Biochemist: The target is an archaeal 2,3-bisphosphoglycerate-dependent phosphoglycerate mutase.

Target sequence: MKKSFSIYLFRHGQSVYNAGGMRKNARFTGWRNIKLTKLGLQQAKKIAKKLKNKKIDIAFQTRLSRSKDTLKEVLKYHPECRKIITDDRMIERSYGKLQGLKHKTAIQKYGLKQFNLWHRSYNVRPPKGESLKDVEKRVNSFIKDLLRMIKQKRVNVAISAHGNSMRPFRKYFEHLTRKQMISLENPYDDYFEYKIN

Starting minibinder: DYLAILMAADTRAELERLAERLSRRDNATVRREDGIVEIVIRTPDGDEIRARFSSDRPQLSVGFRSAAGGSPTFHVVPLID

Co-folded model of the target and the binder:
């Protein structure tokens, strides 16, 4: 009688700016169009294999190549997917003027306390960038439209997204606290499924 | 089973009553934090059911993790209150 429709949410595979390690040699990526590493492509293929026996009718990506290239791997197993939509409400958090800077260099230049404020605070914006609160606002807007579409069209969807934009998405569907959301570490090689009843 | 009972609830009031009943059982815990109610049940087979609801989102989330391991799946169940 009742039929559920699934959301398959995944992070893009590792990018060149991620490859230096999370805390020291990694760089703030944000809206910079940074490509997948060889490992990142392998991670995308792992996601694709995990999803190969699922149904995906509509897929979402962002304008960034790492999102598009990860989704491309997934959709190799999904000829039934009839529409790919670019929706930048799920694009990565903008780090503004910090984009491209190594985490190590930011810590050296601004101190660990300021780095942690920018990196892990809810309300703090990097210069010309976004806070996690800003990201949550646009992600919640996307979720409203997404749920309306799923109910109306009765479709399963895939979403190729980013580490920070996945945080408020997961907070919404998993009922996470703000603290839990901020501390989430999203994998490069797995997915989350939300069955909408 | 527990999953079916939780997913059958339509309102937060029903879920609060379920939470009260389940909190008395040895295999369940109920936690409240930041406006979120969490019910964790470990079934006899060793599976984990983790249900969460709150006043600021219009749905119940029921995560199921098999005793065999693996990532949980999340059932998102609309509430009508």
């Amino acid at each position: 009688m009742k039929k559920s429709f699934s959301i398959y949410l995944f992070r893009h595979g590792q990018s060149v700016y991620n490859a230096g390690g999370m805390r020291k040699n990694a760089r703030f990526t944000g809206w910079r169009n940074i490509k997948l590493t060889k490992l990142g492509l392998q991670q995308a293929k792992k996601i694709a294999k995990k999803l190969k026996n699922k149904k995906i009718d509509i897929a979402f990506q962002t304008r960034l190549s790492r999102s598009k290239d990860t989704l491309k791997e997934v959709l190799k197993y999904h000829p039934e997917c009839r529409k790919i939509i670019t929706d930048d409400r799920m694009i990565e958090r903008s780090y503004g003027k910090l984009q491209g800077l190594k985490h190590k260099t930011a810590i050296q230049k601004y101190g660990l306390k300021q780095f942690n404020l920018w990196h892990r605070s809810y309300n703090v914006r990097p210069p010309k960038g976004e806070s996690l609160k800003d990201v949550e606002k646009r992600v919640n807007s996307f979720i409203k439209d997404l749920l309306r579409m799923i109910k109306q069209k009765r479709v399963n969807v895939a979403i190729s997204a980013h580490g920070n934009s996945m945080r408020p998405f997961r907070k919404y569907f998993e009922h996470l606290t703000r603290k839990q959301m901020i501390s989430l570490e999203n994998p490069y090689d797995d997915y989350f499924e939300y069955k909408i009843n | 089973d527990y999953l079916a009972i939780l997913m059958a609830a339509d309102t937060r009031a029903e879920l609060e009553r379920l939470a009260e009943r389940l909190s008395r059982r040895d295999n369940a815990t109920v936690r409240r934090e930041d406006g979120i109610v969490e019910i964790v049940i470990r079934t006899p087979d060793g599976d984990e059911i983790r249900a969460r609801f709150s006043s600021d989102r219009p749905q119940l989330s029921v995560g199921f993790r098999s005793a065999a391991g693996g990532s949980p799946t999340f059932h998102v169940v609309p509430l009508i209150d």

All structures and binding outcomes discussed here are computed predictions, not measurements.

What does D34E+R57L+F74W do to the binder?

Structural biologist: It is predicted to be advantageous and becomes the parent, the design that subsequent substitutions build on. Binder Trp74 keeps the backbone pairing with target Glu193 and Lys195 while laying a larger ring against Glu174 and Tyr194. In the binder's loops, Glu34 still meets target Thr177, and Leu57 gives up a hydrogen bond to target Lys171 but stays against Tyr172 and His175. The larger ring may help, though its effect isn't isolated.

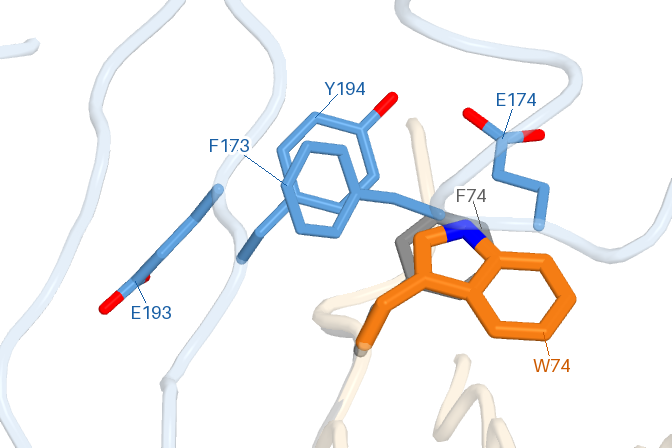
F74W near target Glu174 and Tyr194, with the old side chain gray, the new one orange and target residues blue. Each close-up shows one of several predicted models, with close polar atoms joined by dashes; only those that persist from model to model count as bonds in the text.

Biochemist: What about T73I+V77S?

Structural biologist: The pair is predicted to be advantageous and is carried forward. On the binder's fifth strand, Ile73 lies against target Glu193 and Lys195 as threonine does, while Ser77 turns packing against target Asn197 into a hydrogen bond. Either could be responsible.

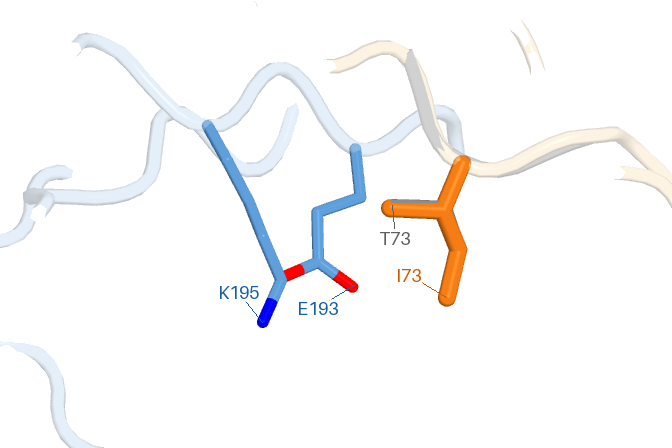
T73I beside target Glu193 and Lys195.

Biochemist: And E34K+P78I?

Structural biologist: That is predicted to be damaging, so the parent stays. Binder Lys34 largely lets go of target Thr177, and Ile78 lacks proline's faint contact with target Asn197. Binder Ser54 also loses its hydrogen bond to target His175, so small losses may add up.

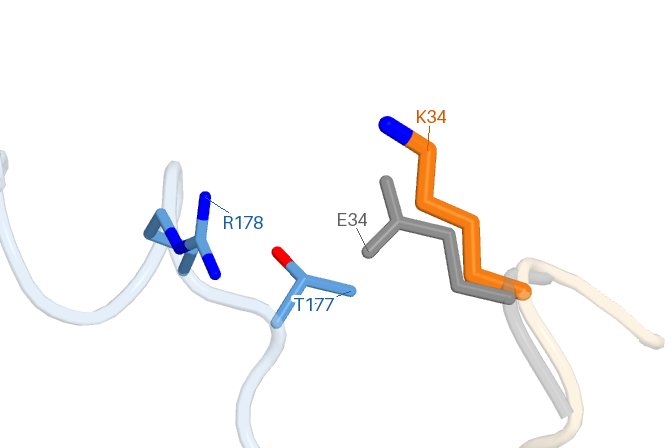
E34K near target Thr177 and Arg178.

Biochemist: How does P44A+Q59F+S71L+H75Y fare?

Structural biologist: It is predicted to be advantageous, giving a new parent. On the binder's fourth strand, Phe59 trades glutamine's hydrogen bond to target Tyr172 for packing across Tyr172, Phe173 and His175, plausibly a good setting for another ring. Binder loop residue Leu71 settles against target Asp190 and Phe192, which serine hardly reaches. Binder Tyr75 keeps the contact with target Lys195, and Ala44 has no stable contact. The broader packing probably helps.

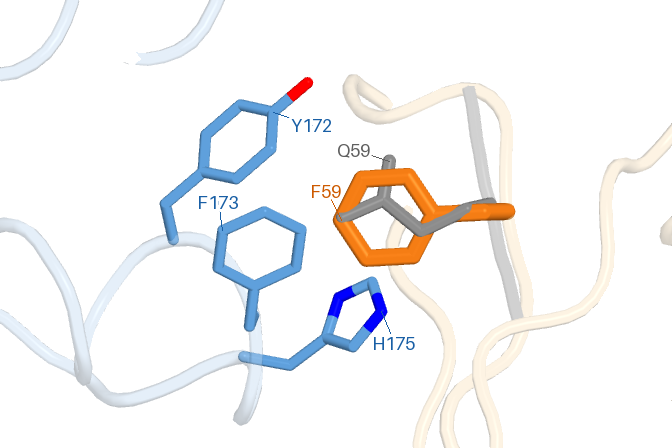
Q59F with target Tyr172, Phe173 and His175.

Biochemist: What happens with S61H+P78H?

Structural biologist: This trial is predicted to be severely damaging. Binder His61 bonds to the target backbone at Tyr172 instead of Phe173, and neighboring binder Phe59 loses its contact with Phe173 and its backbone bond to His175, suggesting crowding. Binder His78 also loses contact with target Asn197.

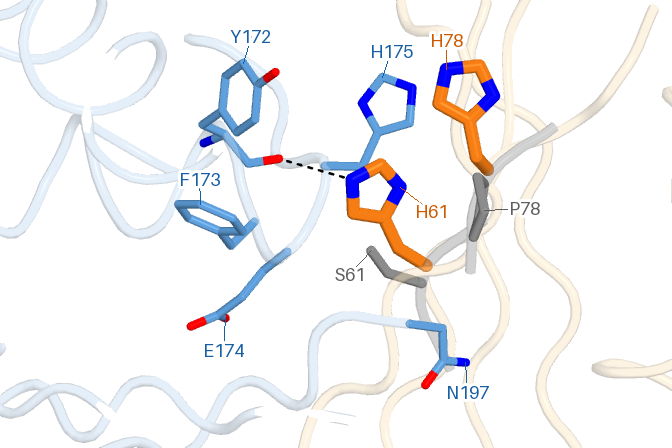
S61H+P78H with target Tyr172, Phe173, His175 and Asn197.

Biochemist: And R25A+I73T+I80N?

Structural biologist: These are predicted to be tolerated, with no real change, and aren't kept. Binder positions 25 and 80 make no lasting contact, and Thr73 meets target Glu193 and Lys195 as isoleucine does. Isoleucine therefore seems dispensable in this parent.

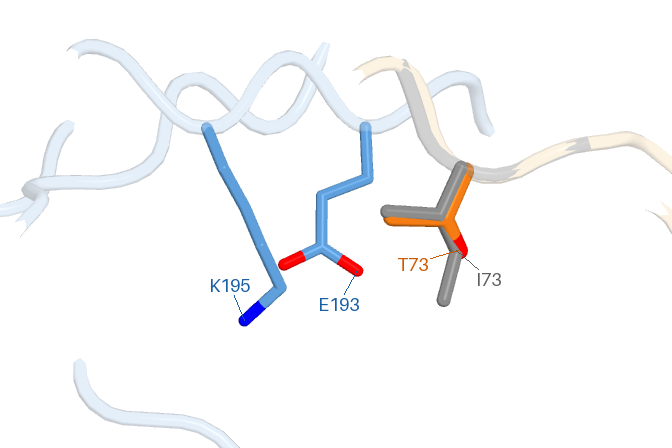
I73T beside target Glu193 and Lys195.

Biochemist: What does S54A+L60F+V76R do?

Structural biologist: It is predicted to be highly damaging. Binder Ala54 cannot make serine's hydrogen bond to target His175, which position 60 only grazes either way. Binder Arg76 preserves the strand pairing and bonds to target Tyr172, but brings a charge against nonpolar Phe173 and Ile196, which may be costly. Binder Leu57 and Phe59 also lose some packing.

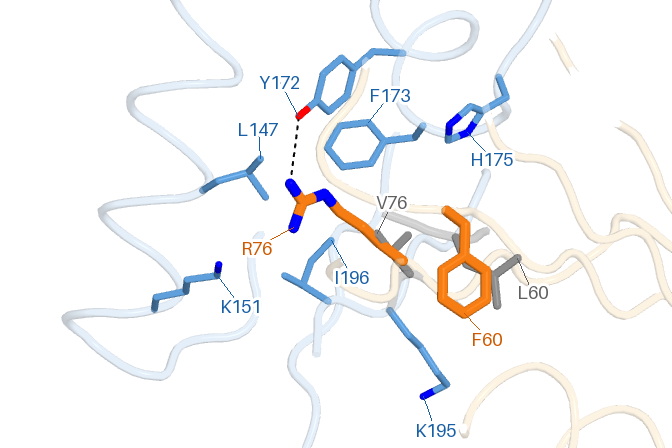
V76R+L60F with target Tyr172, Phe173, His175 and Ile196.

Biochemist: How about F53Q+L57F+W74Y+Y75F?

Structural biologist: The combination is predicted to be damaging. The substituted positions keep their contacts, and binder Tyr74 adds a hydrogen bond to target Glu174. However, binder Arg52 and Ser54 both lose hydrogen bonds to target His175, which may outweigh that gain.

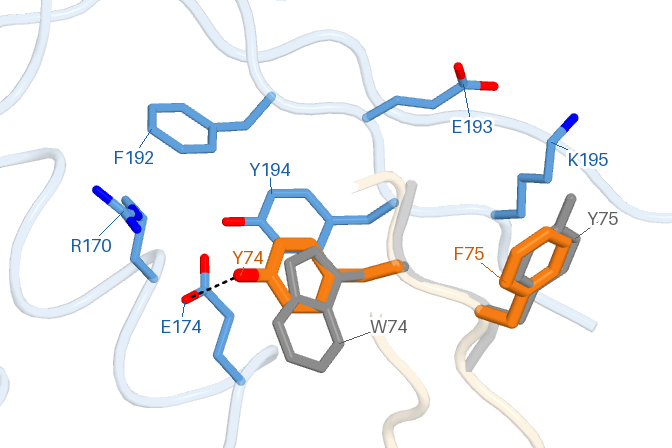
W74Y+Y75F near target Glu174, Tyr194 and Lys195.

Biochemist: And I36L+F53S+W74R+P78L?

Structural biologist: Together they are predicted to be severely damaging. The binder cannot be placed reliably, so there are no new contacts to interpret. Removing binder Trp74's ring from target Glu174 and Tyr194 is one possible cause among several.

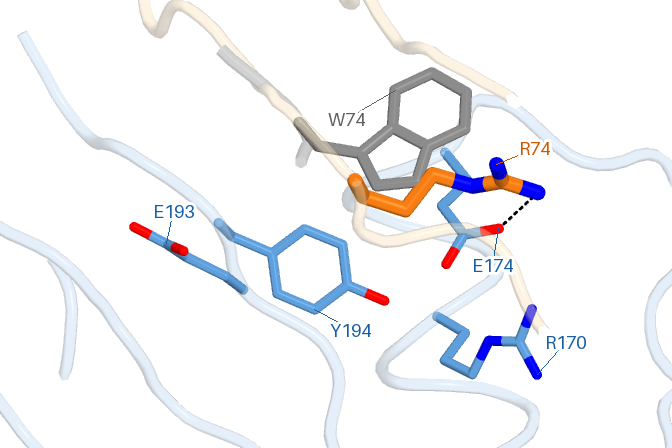
W74R with target Arg170, Glu174 and Tyr194.

Biochemist: What comes of S61L+L71W?

Structural biologist: This pair is predicted to be strongly damaging. Binder Leu61 has no hydroxyl to bond with the backbone of target Phe173. Binder Trp71 stays against target Phe192 and hydrogen-bonds to Asp190, but binder Ile73 and Trp74 lose their contacts with target Glu193. The extra bulk may loosen the strand pairing.

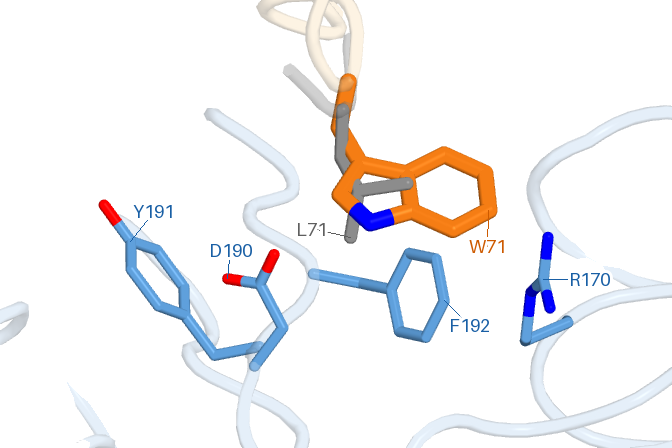
L71W near target Asp190 and Phe192.

Biochemist: What about I5L+M7E?

Structural biologist: They are predicted to be tolerated but neutral, so the parent stands. In the binder's first helix, position 5 still makes no stable contact. Binder Glu7 and Ser77 gain hydrogen bonds to target Asn197, apparently to little effect.

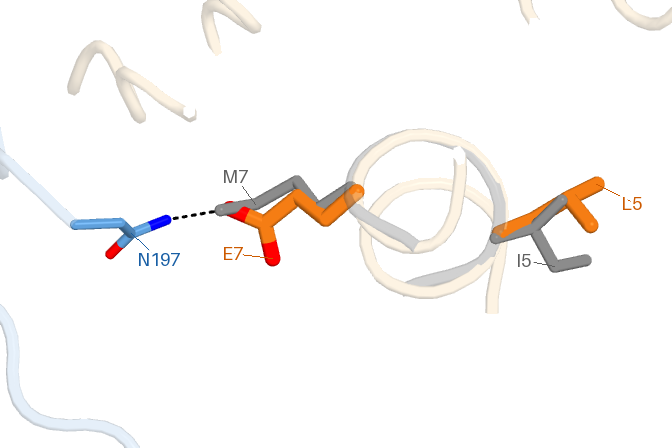
M7E+I5L with target Asn197.

Biochemist: And F59V+S61N?

Structural biologist: The prediction is that they are damaging. Binder Asn61 makes hydrogen bonds to target Tyr172, Phe173 and His175, but Val59 loses phenylalanine's packing against those same residues. The polar contacts seem not to replace the ring.

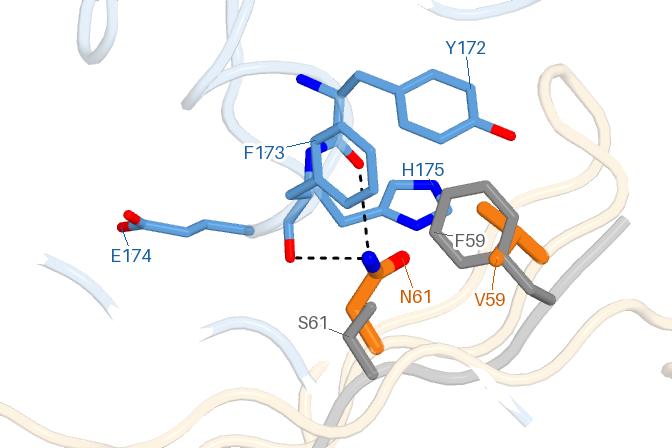
S61N+F59V beside target Tyr172, Phe173 and His175.

Biochemist: How does I73V+S77V compare?

Structural biologist: It is predicted to be tolerated, about level with the parent, and isn't adopted. Binder Val73 still reaches target Glu193 and Lys195. In this parent, Ser77 only brushes target Asn197, as does valine, so there seems little to lose.

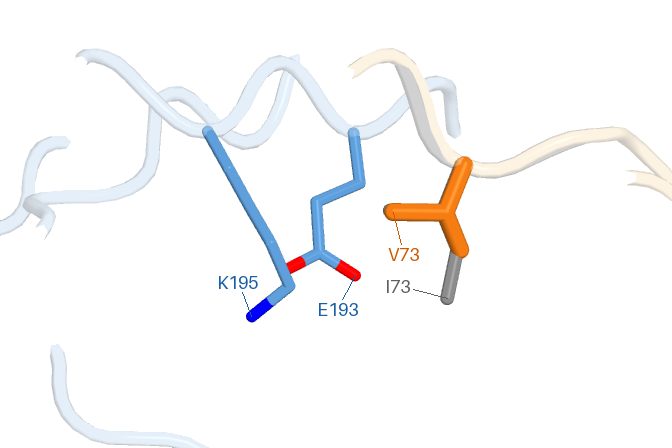
I73V beside target Glu193 and Lys195.

Biochemist: What of I36A+L57R+L71G+I73S?

Structural biologist: That set is predicted to be damaging. Binder Ala36 gives up packing against target His175 and Thr177, and Gly71 leaves target Asp190 and Phe192. Binder Arg57 and Ser73 gain hydrogen bonds to target Lys171 and Glu193, respectively, which apparently don't make up for the lost nonpolar surface.

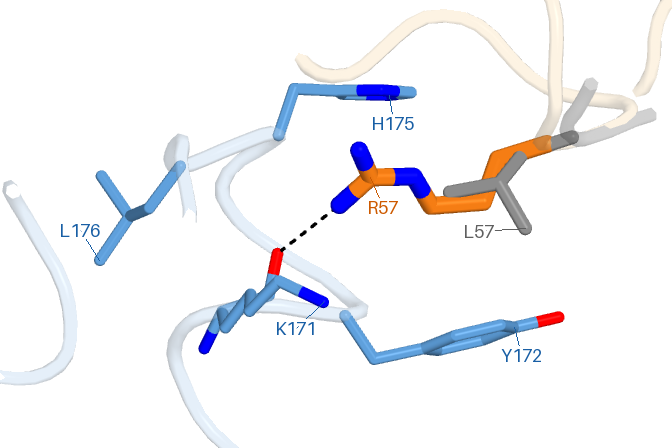
L57R near target Lys171, Tyr172 and His175.

Biochemist: And E34D+R52T+F53L+L71K?

Structural biologist: A damaging effect is predicted. Binder Lys71 forms a salt bridge with target Asp190 but leaves Phe192, and the shorter Asp34 scarcely reaches target Thr177. Binder Thr52 adds a hydrogen bond to target His175, while binder Ser54 and Phe59 lose theirs and position 53 stays marginal. Any of these losses might matter.

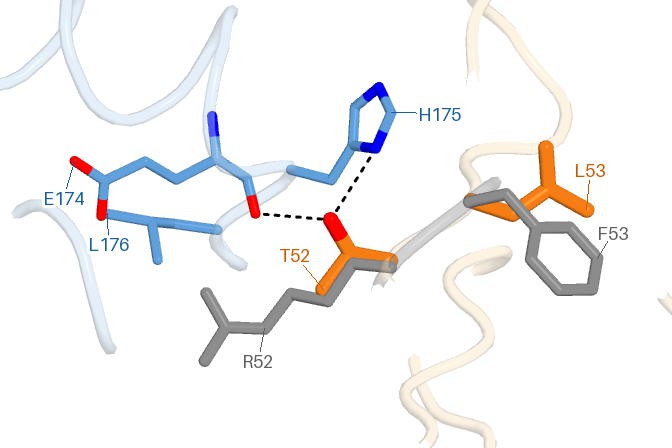
R52T+F53L with target Glu174, His175 and Leu176.

Biochemist: What happens with F53E+F59Y+W74Y?

Structural biologist: It is predicted to be severely damaging. Both binder tyrosines keep the parent's packing and add hydrogen bonds, to target Tyr172 and Glu174, while binder Glu53 remains peripheral. Binder Arg52 and Ser54 lose bonds to target His175, and Pro78 leaves target Asn197, but the contacts don't fully explain so large a decline.

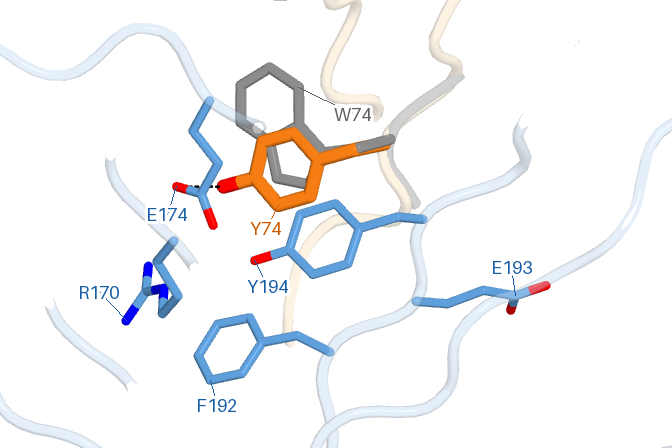
W74Y near target Glu174 and Tyr194.

Biochemist: How about E33W+F59T+S61E+L71N?

Structural biologist: These are predicted to be highly damaging. Binder Thr59 loses the aromatic packing, and Ile36 comes away from target His175 and Thr177, although binder Trp33 still meets Thr177. Binder Glu61 and Asn71 make new hydrogen bonds, but Glu61 puts a charge against target Phe173, which may add to the cost.

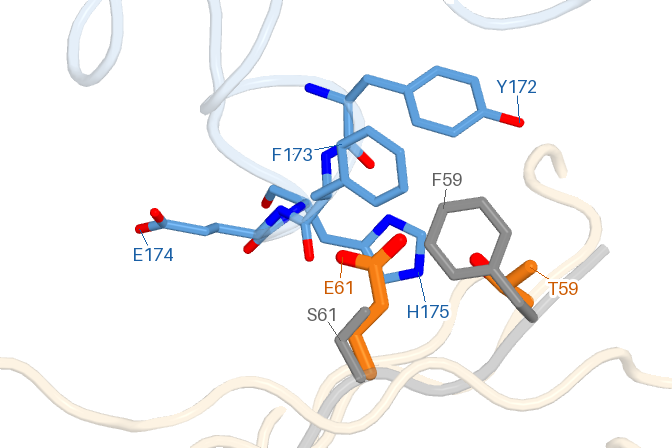
S61E+F59T with target Tyr172, Phe173, Glu174 and His175.

Biochemist: And F59L+S61G+Y75M?

Structural biologist: This trial is predicted to be damaging. Binder Leu59 packs against target Tyr172 and Phe173 but no longer His175, and Gly61 loses serine's bond to target Phe173. Binder Met75 still meets target Lys195, so the other two substitutions are likelier causes.

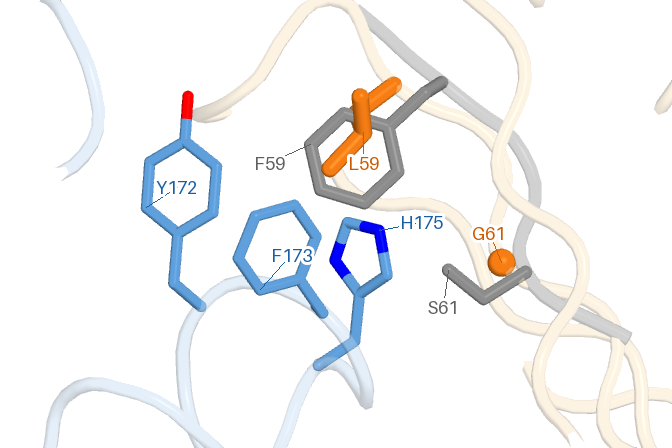
F59L+S61G beside target Tyr172, Phe173 and His175.

Biochemist: Which design comes out best?

Structural biologist: The parent from the fourth trial, carrying D34E+P44A+R57L+Q59F+S71L+T73I+F74W+H75Y+V77S. It is predicted to be far better than the start, with a confidently modelled interface.

Its sequence: DYLAILMAADTRAELERLAERLSRRDNATVRREEGIVEIVIRTADGDEIRARFSSDLPFLSVGFRSAAGGLPIWYVSPLID

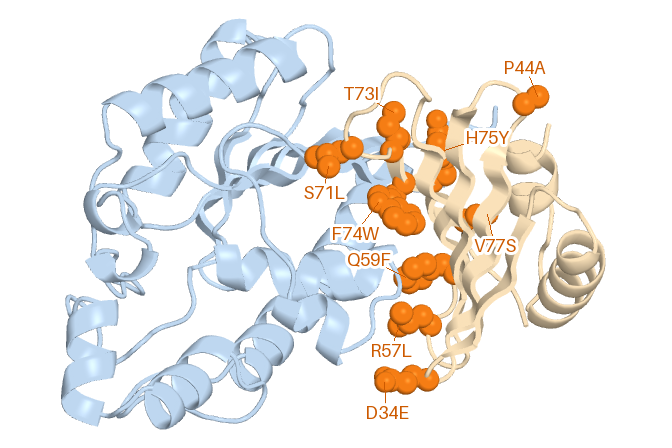
The final complex, with the target pale blue, the binder pale orange and side chains that differ from the start as orange spheres.

Biochemist: What does this target want from a binder?

Structural biologist: The predictions favor a strand paired with the backbone of target Glu193, Lys195 and Asn197. Along it, they favor a large aromatic, Trp74, against target Glu174 and Tyr194, and a compact nonpolar Val76 against target Phe173 and Ile196, with nearby Leu71 covering target Phe192.

Around target Tyr172, Phe173 and His175, they favor binder Phe59 supported by nonpolar Leu57 and Ile36, with hydrogen bonds from Arg52 and the small Ser54 and Ser61. Binder positions 73 and 77 are more forgiving.

They disfavor replacing binder Phe59, Ser61 or Trp74, putting a charge at 76, or trading packing for extra hydrogen bonds. Because the substitutions come in groups, each single-position preference remains an inference.